A Computed Minibinder Against a Bacterial Cyclic Nucleotide-Binding Domain Protein

Our target today is a cyclic nucleotide-binding domain-containing protein from Gammaproteobacteria, possibly one domain of a longer chain. Domains of this family are best known for sensing small signalling nucleotides such as cyclic AMP.

Target sequence: MKRITTLGRGRILIILNKVPFFKAFTSFEKEKVIDTEASFYVAQEDEYIIEQNTLDTAFFILLSGSARVTLDGIEAPLANMGPGDFFGEIAFIQNTPRTSNVIANEVCILLKVDRRLLGALNADIREKFKDQVIIKLAGMVAAKNNDLEK

The site is mostly helical. One part runs from Ile90 to Asn95; the other runs from Arg115 to Glu149. It mixes nonpolar side chains, such as Leu137, Met140 and Val141, with charged ones, such as Arg126, Glu127, Lys130 and Asp131. The binder is a 92-residue minibinder, and we begin here.

Starting binder sequence: HSARSSLSREEVRVAFALLSFLGWWMREFPIPRGDRSAARGLRRLSRKFRNPEVRSKLRRLADALGSDSSDARSRARRIAAELRRYLRRFER

Predicted complex (target, then binder):
């Protein structure tokens, strides 16, 4: 993946405004995220965003495009992701190797969230990132407990 | 007749991820008093689990994290350790 260094601040803000992850953030707070060494990346079609069994120190928020979750040795994707989804948080938190691949289906724009970014943010903004992670984890449990379709 | 005491692999994985996330977050970004946001999130999450031990431990953890008492953090650590030990039963 390549870091985006030429994308204008106004264009980044428009992208963040469209993404559900940032719905609870004010415009001022989104500007602070942009100004606080946020790292924006582009992934090309079929490029690995996350590679299984690698160790890294970040999770990613998908801002534009779509991606698929795969496991080595299994043909069918486990899941598909769209704008507002984030991934890699479990391996980031546990400081463990990645448990799956995340591969771009098309050109993707991503925000890389690491300890450096989180440490540089104001506490109020940082707590909103925490809230979104907890909300996602709760949603994962609810989806798994739906026995009516099985 | 103990379907309510079982846990899926995803439920176990999510519970471990939550415990690790909160432990790491509190170590990196300590707050001066009770974390009401985390407490609310944990209570909401606890209702998603059918397993009564997990629900009870998550509610107790939420109470501790939201508390202003001087022993709240040590209580939260003990409850988290209890929940980790319980979850390990299901890792296989």
């Amino acid at each position: 993946m390549k870091r985006i260094t030429t994308l204008g601040r106004g264009r980044i803000l428009i992208i963040l405004n469209k993404v559900p992850f940032f719905k609870a953030f004010t415009s001022f707070e989104k500007e602070k995220v942009i100004d606080t060494e946020a790292s924006f990346y582009v992934a090309q079609e079929d490029e690995y965003i996350i590679e299984q069994n690698t160790l890294d120190t970040a999770f990613f928020i998908l801002l534009s495009g779509s991606a698929r979750v795969t496991l080595d040795g299994i043909e069918a994707p486990l899941a598909n992701m769209g704008p507002g989804d984030f991934f890699g948080e479990i391996a980031f938190i546990q400081n463990t190797p990645r448990t799956s691949n995340v591969i771009a289906n098309e050109v993707c724009i991503l925000l890389k969230v690491d300890r450096r970014l989180l440490g540089a943010l104001n506490a109020d903004i940082r707590e909103k990132f925490k809230d979104q992670v907890i909300i996602k984890l709760a949603g994962m449990v609810a989806a798994k407990n739906n026995d009516l379709e099985k | 007749h103990s379907a309510r005491s079982s846990l899926s692999r995803e439920e176990v994985r999510v519970a471990f991820a939550l415990l690790s996330f909160l432990g790491w977050w509190m170590r990196e970004f300590p707050i001066p008093r009770g974390d009401r946001s985390a407490a609310r999130g944990l209570r909401r999450l606890s209702r998603k689990f059918r397993n009564p031990e997990v629900r009870s431990k998550l509610r107790r953890l939420a109470d501790a994290l939201g508390s202003d008492s001087s022993d709240a953090r040590s209580r939260a650590r003990r409850i988290a350790a209890e929940l980790r030990r319980y979850l390990r039963r299901f890792e296989r």

Its first helix lays Val14, Leu18, Phe21, Trp24 and Trp25 against the target, Phe29 follows in a loop, and Leu45 and Lys48 come from the second helix. Every structure and every outcome I describe is computed; nothing here has been measured. Each candidate is compared with the best design so far.

The first candidate carries W25L and K48R. It is predicted to destabilize the complex strongly, so the start stays in place. In helix 1, Trp25 packs on the target's Leu118, Arg126, Glu127 and Lys130 and hydrogen-bonds to Glu127; Leu25 keeps only Lys130. In helix 2, Arg48 keeps Lys48's contacts and adds Ala138. The lost aromatic surface and hydrogen bond at 25 probably matter, though the changes came together.

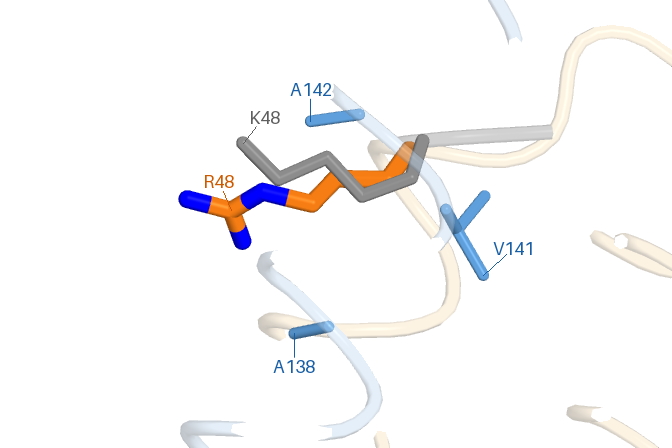
K48R, with the old side chain gray, the new one orange, and the target's Ala138, Val141 and Ala142 blue. Here and below, any dashes link polar atoms that lie close in one sampled model; a bond that most other predictions lack is treated as absent in the text.

Now A17P in helix 1 and F29M in the loop after it. This candidate falls far behind in the prediction and is set aside. Ala17 only grazes the target's Ile90, Ile93 and Gln94, while Phe29 packs on Leu118, Gly119 and Arg126. With both changes, neither residue can be placed reliably. Proline tends to disrupt a helix, which may contribute, but the pair cannot be separated.

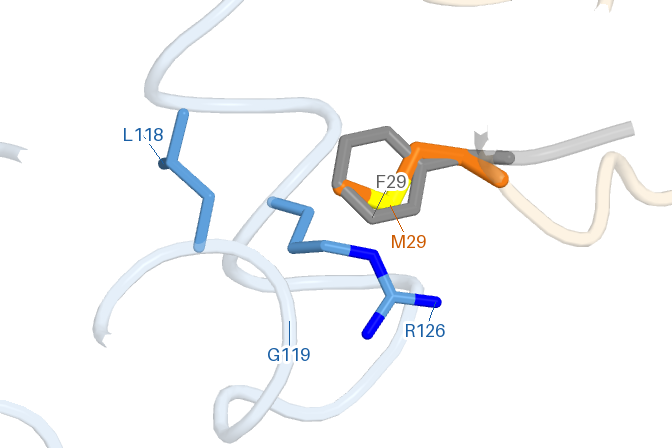
F29M, drawn with the target's Leu118, Gly119 and Arg126.

The next pair, E10M and L22T, sits in helix 1. It is expected to reduce affinity, and the best design so far is unchanged. Glu10 packs on the target's Lys144; Met10 moves to Met140 instead. Leu22 lightly touches Ile134, and Thr22 has no lasting contact. A smaller, more polar side chain probably suits Ile134 less well, but either change could be responsible.

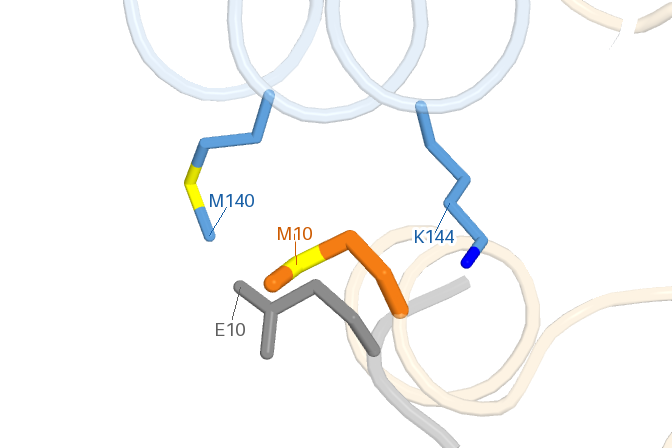
E10M, drawn with the target's Met140 and Lys144.

Consider V14L with F29Q. The complex is predicted to be much less stable, and we keep the start. Val14 packs on the target's Leu137, Met140 and Val141, and Phe29 covers Leu118, Gly119 and Arg126. In the new model both positions become uncertain. Losing the aromatic ring at 29 may hurt, but the contacts cannot divide the blame.

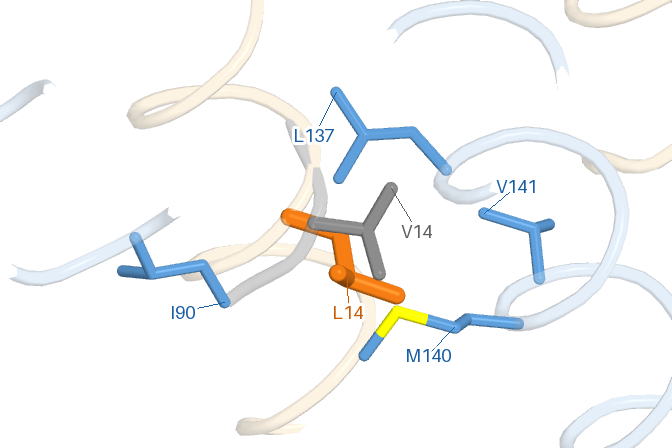
V14L, drawn with the target's Ile90, Leu137, Met140 and Val141.

Here both changes are in helix 2: G41L and L45F. This candidate comes out ahead in the prediction and becomes the best design so far. Gly41 scarcely meets the target's Ile134, whereas Leu41 packs on Asp131, Ile134 and Ile135. Phe45 keeps Ala138 and Val141 and adds Leu137. Elsewhere, the binder's Glu28 gains a salt bridge with Arg115, and Lys48 reaches Ala138. Extra nonpolar surface against nonpolar neighbours likely helps, though we can't say which change does more.

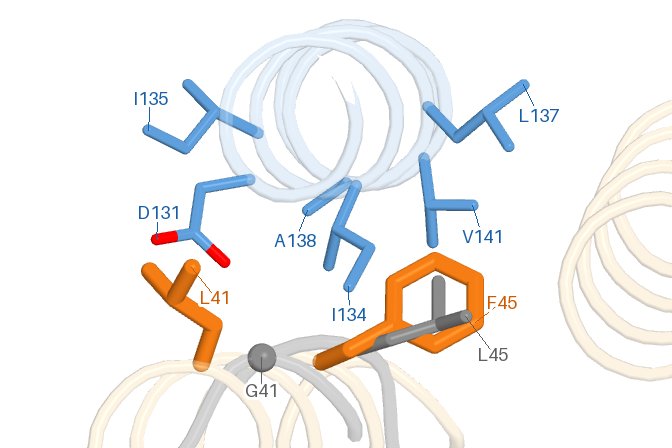
G41L and L45F, drawn with the target's Asp131, Ile134, Ile135, Leu137, Ala138 and Val141.

On that new background come E10R and L41Y. Predicted affinity is about the same, so neither change is carried forward. Arg10 trades packing on the target's Lys144 for side-chain hydrogen bonds to Asn145 and to the backbone of Met140 and Ala143. Tyr41 keeps Asp131 and Ile135 but loses Ile134. Perhaps the gain and the loss offset each other.

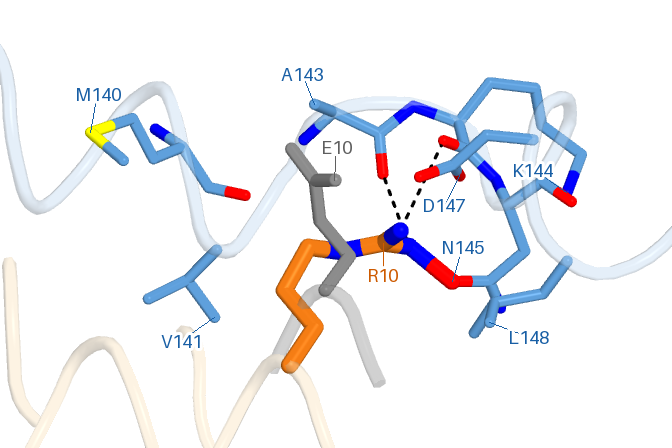
E10R, drawn with the target's Met140, Val141, Ala143, Lys144, Asn145, Asp147 and Leu148.

E11N and W25Q return us to helix 1. Together they are expected to reduce affinity greatly, and the best design so far holds. Asn11 actually improves on Glu11's light touch at Asn145 by packing on Val141. Gln25, however, only brushes Arg126 and Lys130, and Glu28 loses its salt bridge with Arg115. Gln lacks Trp's broad aromatic surface, a likely part of the problem.

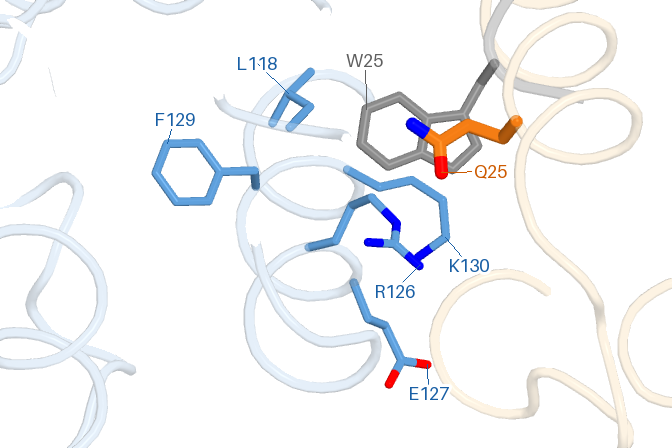
W25Q, drawn with the target's Leu118, Arg126, Glu127, Phe129 and Lys130.

A single change now, A17L. It is predicted to stabilize the complex, and it is kept. Ala17 just touches the target's Ile90 and Leu137; Leu17 packs on both and on Gln94. The binder's Phe49 does lose its packing on Val141. The larger nonpolar side chain probably fills this mostly nonpolar spot better, and here no second change clouds the credit.

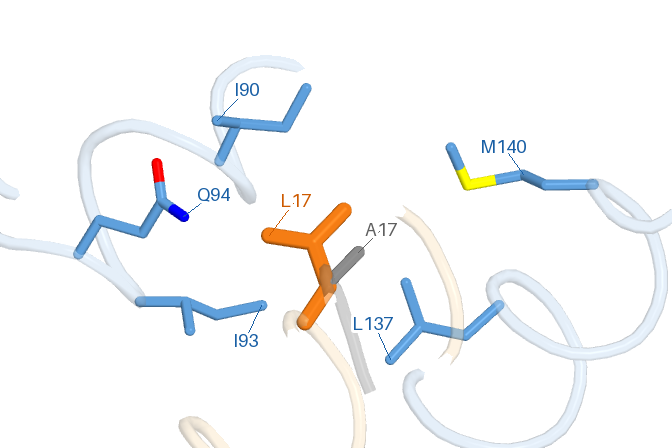
A17L, drawn with the target's Ile90, Ile93, Gln94, Leu137 and Met140.

The same position is tested again, alone, with L17P. It comes out behind in the prediction, so Leu17 stays. Pro17 holds on to Ile90 but gives up Gln94 and Leu137. Val14 also loses Leu137 and Lys48 loses Ala138, although Leu22 gains Ile134. Less nonpolar reach, and proline's poor fit within a helix, are plausible reasons.

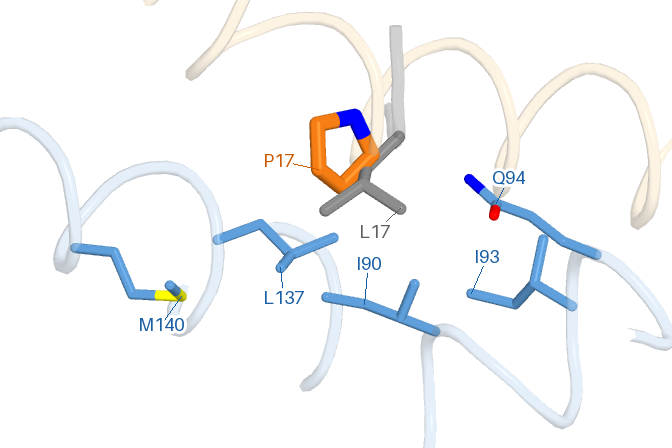
L17P, drawn with the target's Ile90, Ile93, Gln94, Leu137 and Met140.

Next, K48I in helix 2 and R50Y in the loop beyond. Affinity is expected to drop, and both are dropped too. Ile48 keeps Val141 and the hydrogen bond from its own backbone to Asn145, but loses Ala138. Tyr50 lightly meets Asn145 and Glu149, where Arg50 had no steady contact. Phe45 even gains Ile134, so the contacts don't fully explain the decline.

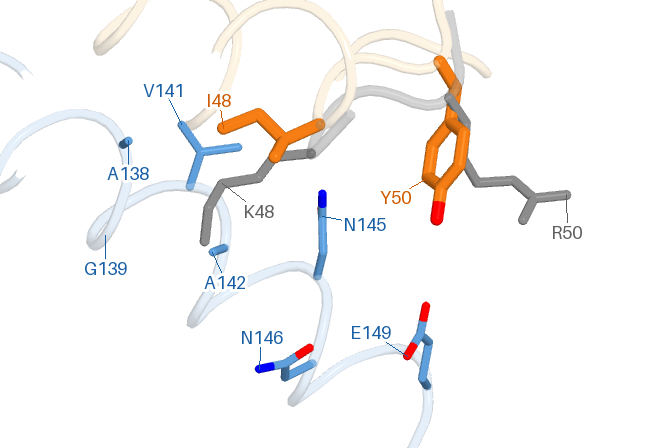
K48I and R50Y, drawn with the target's Ala138, Gly139, Val141, Ala142, Asn145, Asn146 and Glu149.

Take L18P in helix 1 with D35E in the loop. The prediction puts this candidate far behind, and the best design so far remains. Leu18 packs on the target's Ile134 and Leu137. Asp35 makes a salt bridge with Lys130, despite sitting near the like-charged Glu127 and Asp131. Neither new residue has a dependable position. Proline within the helix is a reasonable suspect; D35E preserves charge, and its own effect is unknown.

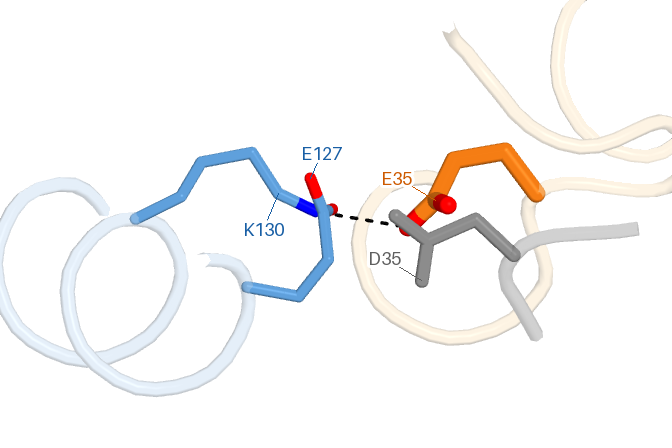
D35E, drawn with the target's Glu127 and Lys130.

L17Q comes with L41V. The pair is predicted to destabilize the complex, and both leucines stay. Gln17 keeps Ile90 but loses Gln94 and Leu137; Val41 keeps Ile134 and Ile135 but loses Asp131. Phe49 regains Val141, evidently without making up the difference. A polar side chain at 17 and a shorter one at 41 both offer less nonpolar surface, a possible cause.

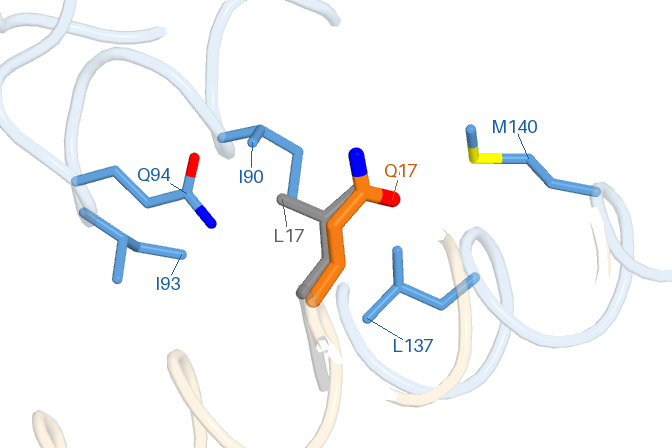
L17Q, drawn with the target's Ile90, Ile93, Gln94, Leu137 and Met140.

Two large aromatics arrive in helix 1: E10Y and V14W. Expected affinity goes down, and neither is kept. Yet Tyr10 packs on the target's Lys144 and Leu148, where Glu10 only skimmed Met140, and Trp14 keeps all of Val14's partners while adding Ile90. Lys48 loses Ala138, but that seems a thin explanation. The contacts leave this result largely unexplained.

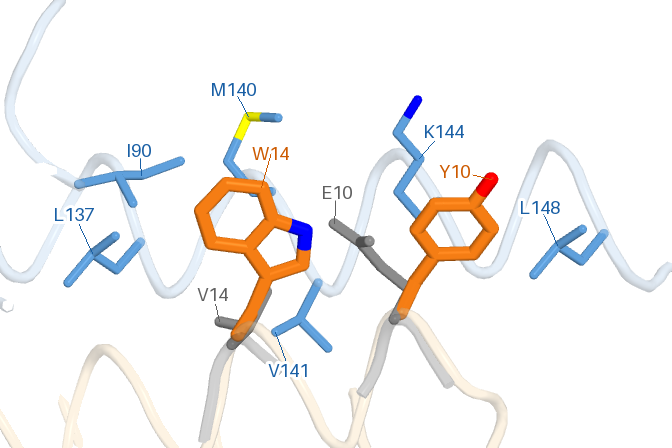
E10Y and V14W, drawn with the target's Ile90, Leu137, Met140, Val141, Lys144 and Leu148.

Then E11T and A38H, one in each helix. This candidate also comes out behind in the prediction, and we leave it. Thr11 touches Val141 and Asn145 as lightly as Glu11 does. His38 replaces Ala38's faint contacts with packing and hydrogen bonds to Glu127 and Lys130. Meanwhile, Asp35 loses its salt bridge with Lys130, and Lys48 loses Ala138. Losing that charge pairing may outweigh the new bonds.

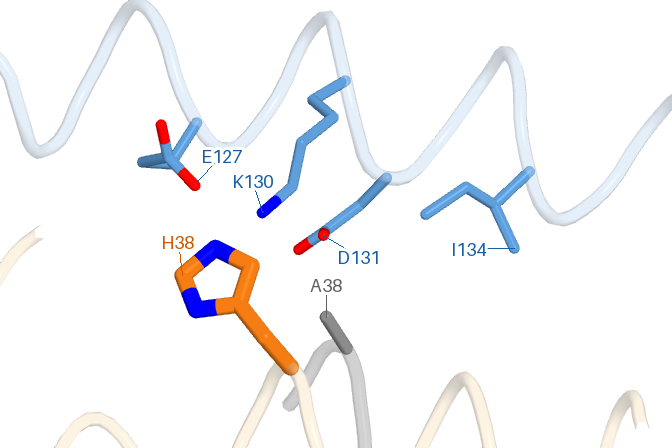
A38H, drawn with the target's Glu127, Lys130, Asp131 and Ile134.

S20D and W24N place two polar side chains in helix 1. The pair is expected to enhance affinity and becomes the best design so far. Asp20 hydrogen-bonds to the target's Gln94, which Ser20 did not reach. Asn24 gives up Trp24's packing on Phe92, Arg115 and Leu118, but its side chain hydrogen-bonds to the backbone of Ile93. Trp25 now packs on Phe92, and Phe21 on Ile134. The polar matches probably help, though the two changes aren't separated.

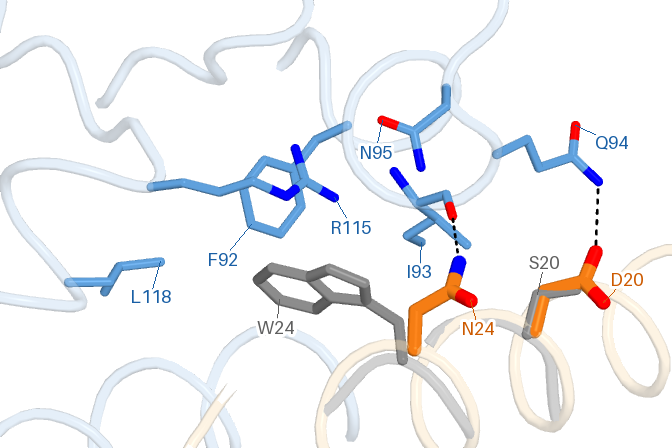
S20D and W24N, drawn with the target's Phe92, Ile93, Gln94, Asn95, Arg115 and Leu118.

That candidate is the overall best, carrying A17L, S20D, W24N, G41L and L45F, and it is predicted to bind far better than the start.

Final binder sequence: HSARSSLSREEVRVAFLLLDFLGNWMREFPIPRGDRSAARLLRRFSRKFRNPEVRSKLRRLADALGSDSSDARSRARRIAAELRRYLRRFER

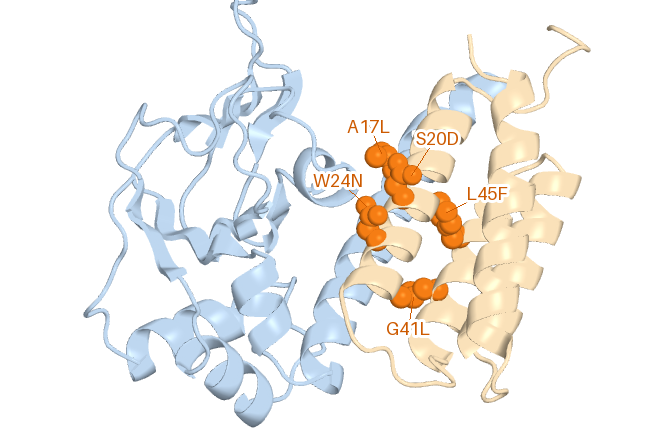
The whole final complex, with the target pale blue, the binder pale orange, and the side chains that differ from the start shown as orange spheres.

So what does this target want? The predictions favor a nonpolar stripe on helix 1, with Val14, Leu17 and Leu18 facing Ile90, Leu137, Met140 and Val141. Leu17 has the firmest support, since it was tested alone. Leu41 and Phe45 extend that stripe from helix 2. Trp25 and Phe29 look best left aromatic: every replacement tried fell far behind, though always alongside another change. Near Gln94 and the backbone of Ile93, polar Asp20 and Asn24 seem welcome. Asp35 pairs with Lys130, a contact worth protecting. Position 10 is less clear: Arg was neutral, while Met and Tyr came in losing pairs. Avoid proline within helix 1, and don't judge by added contacts alone, because several candidates gained them and still fell behind.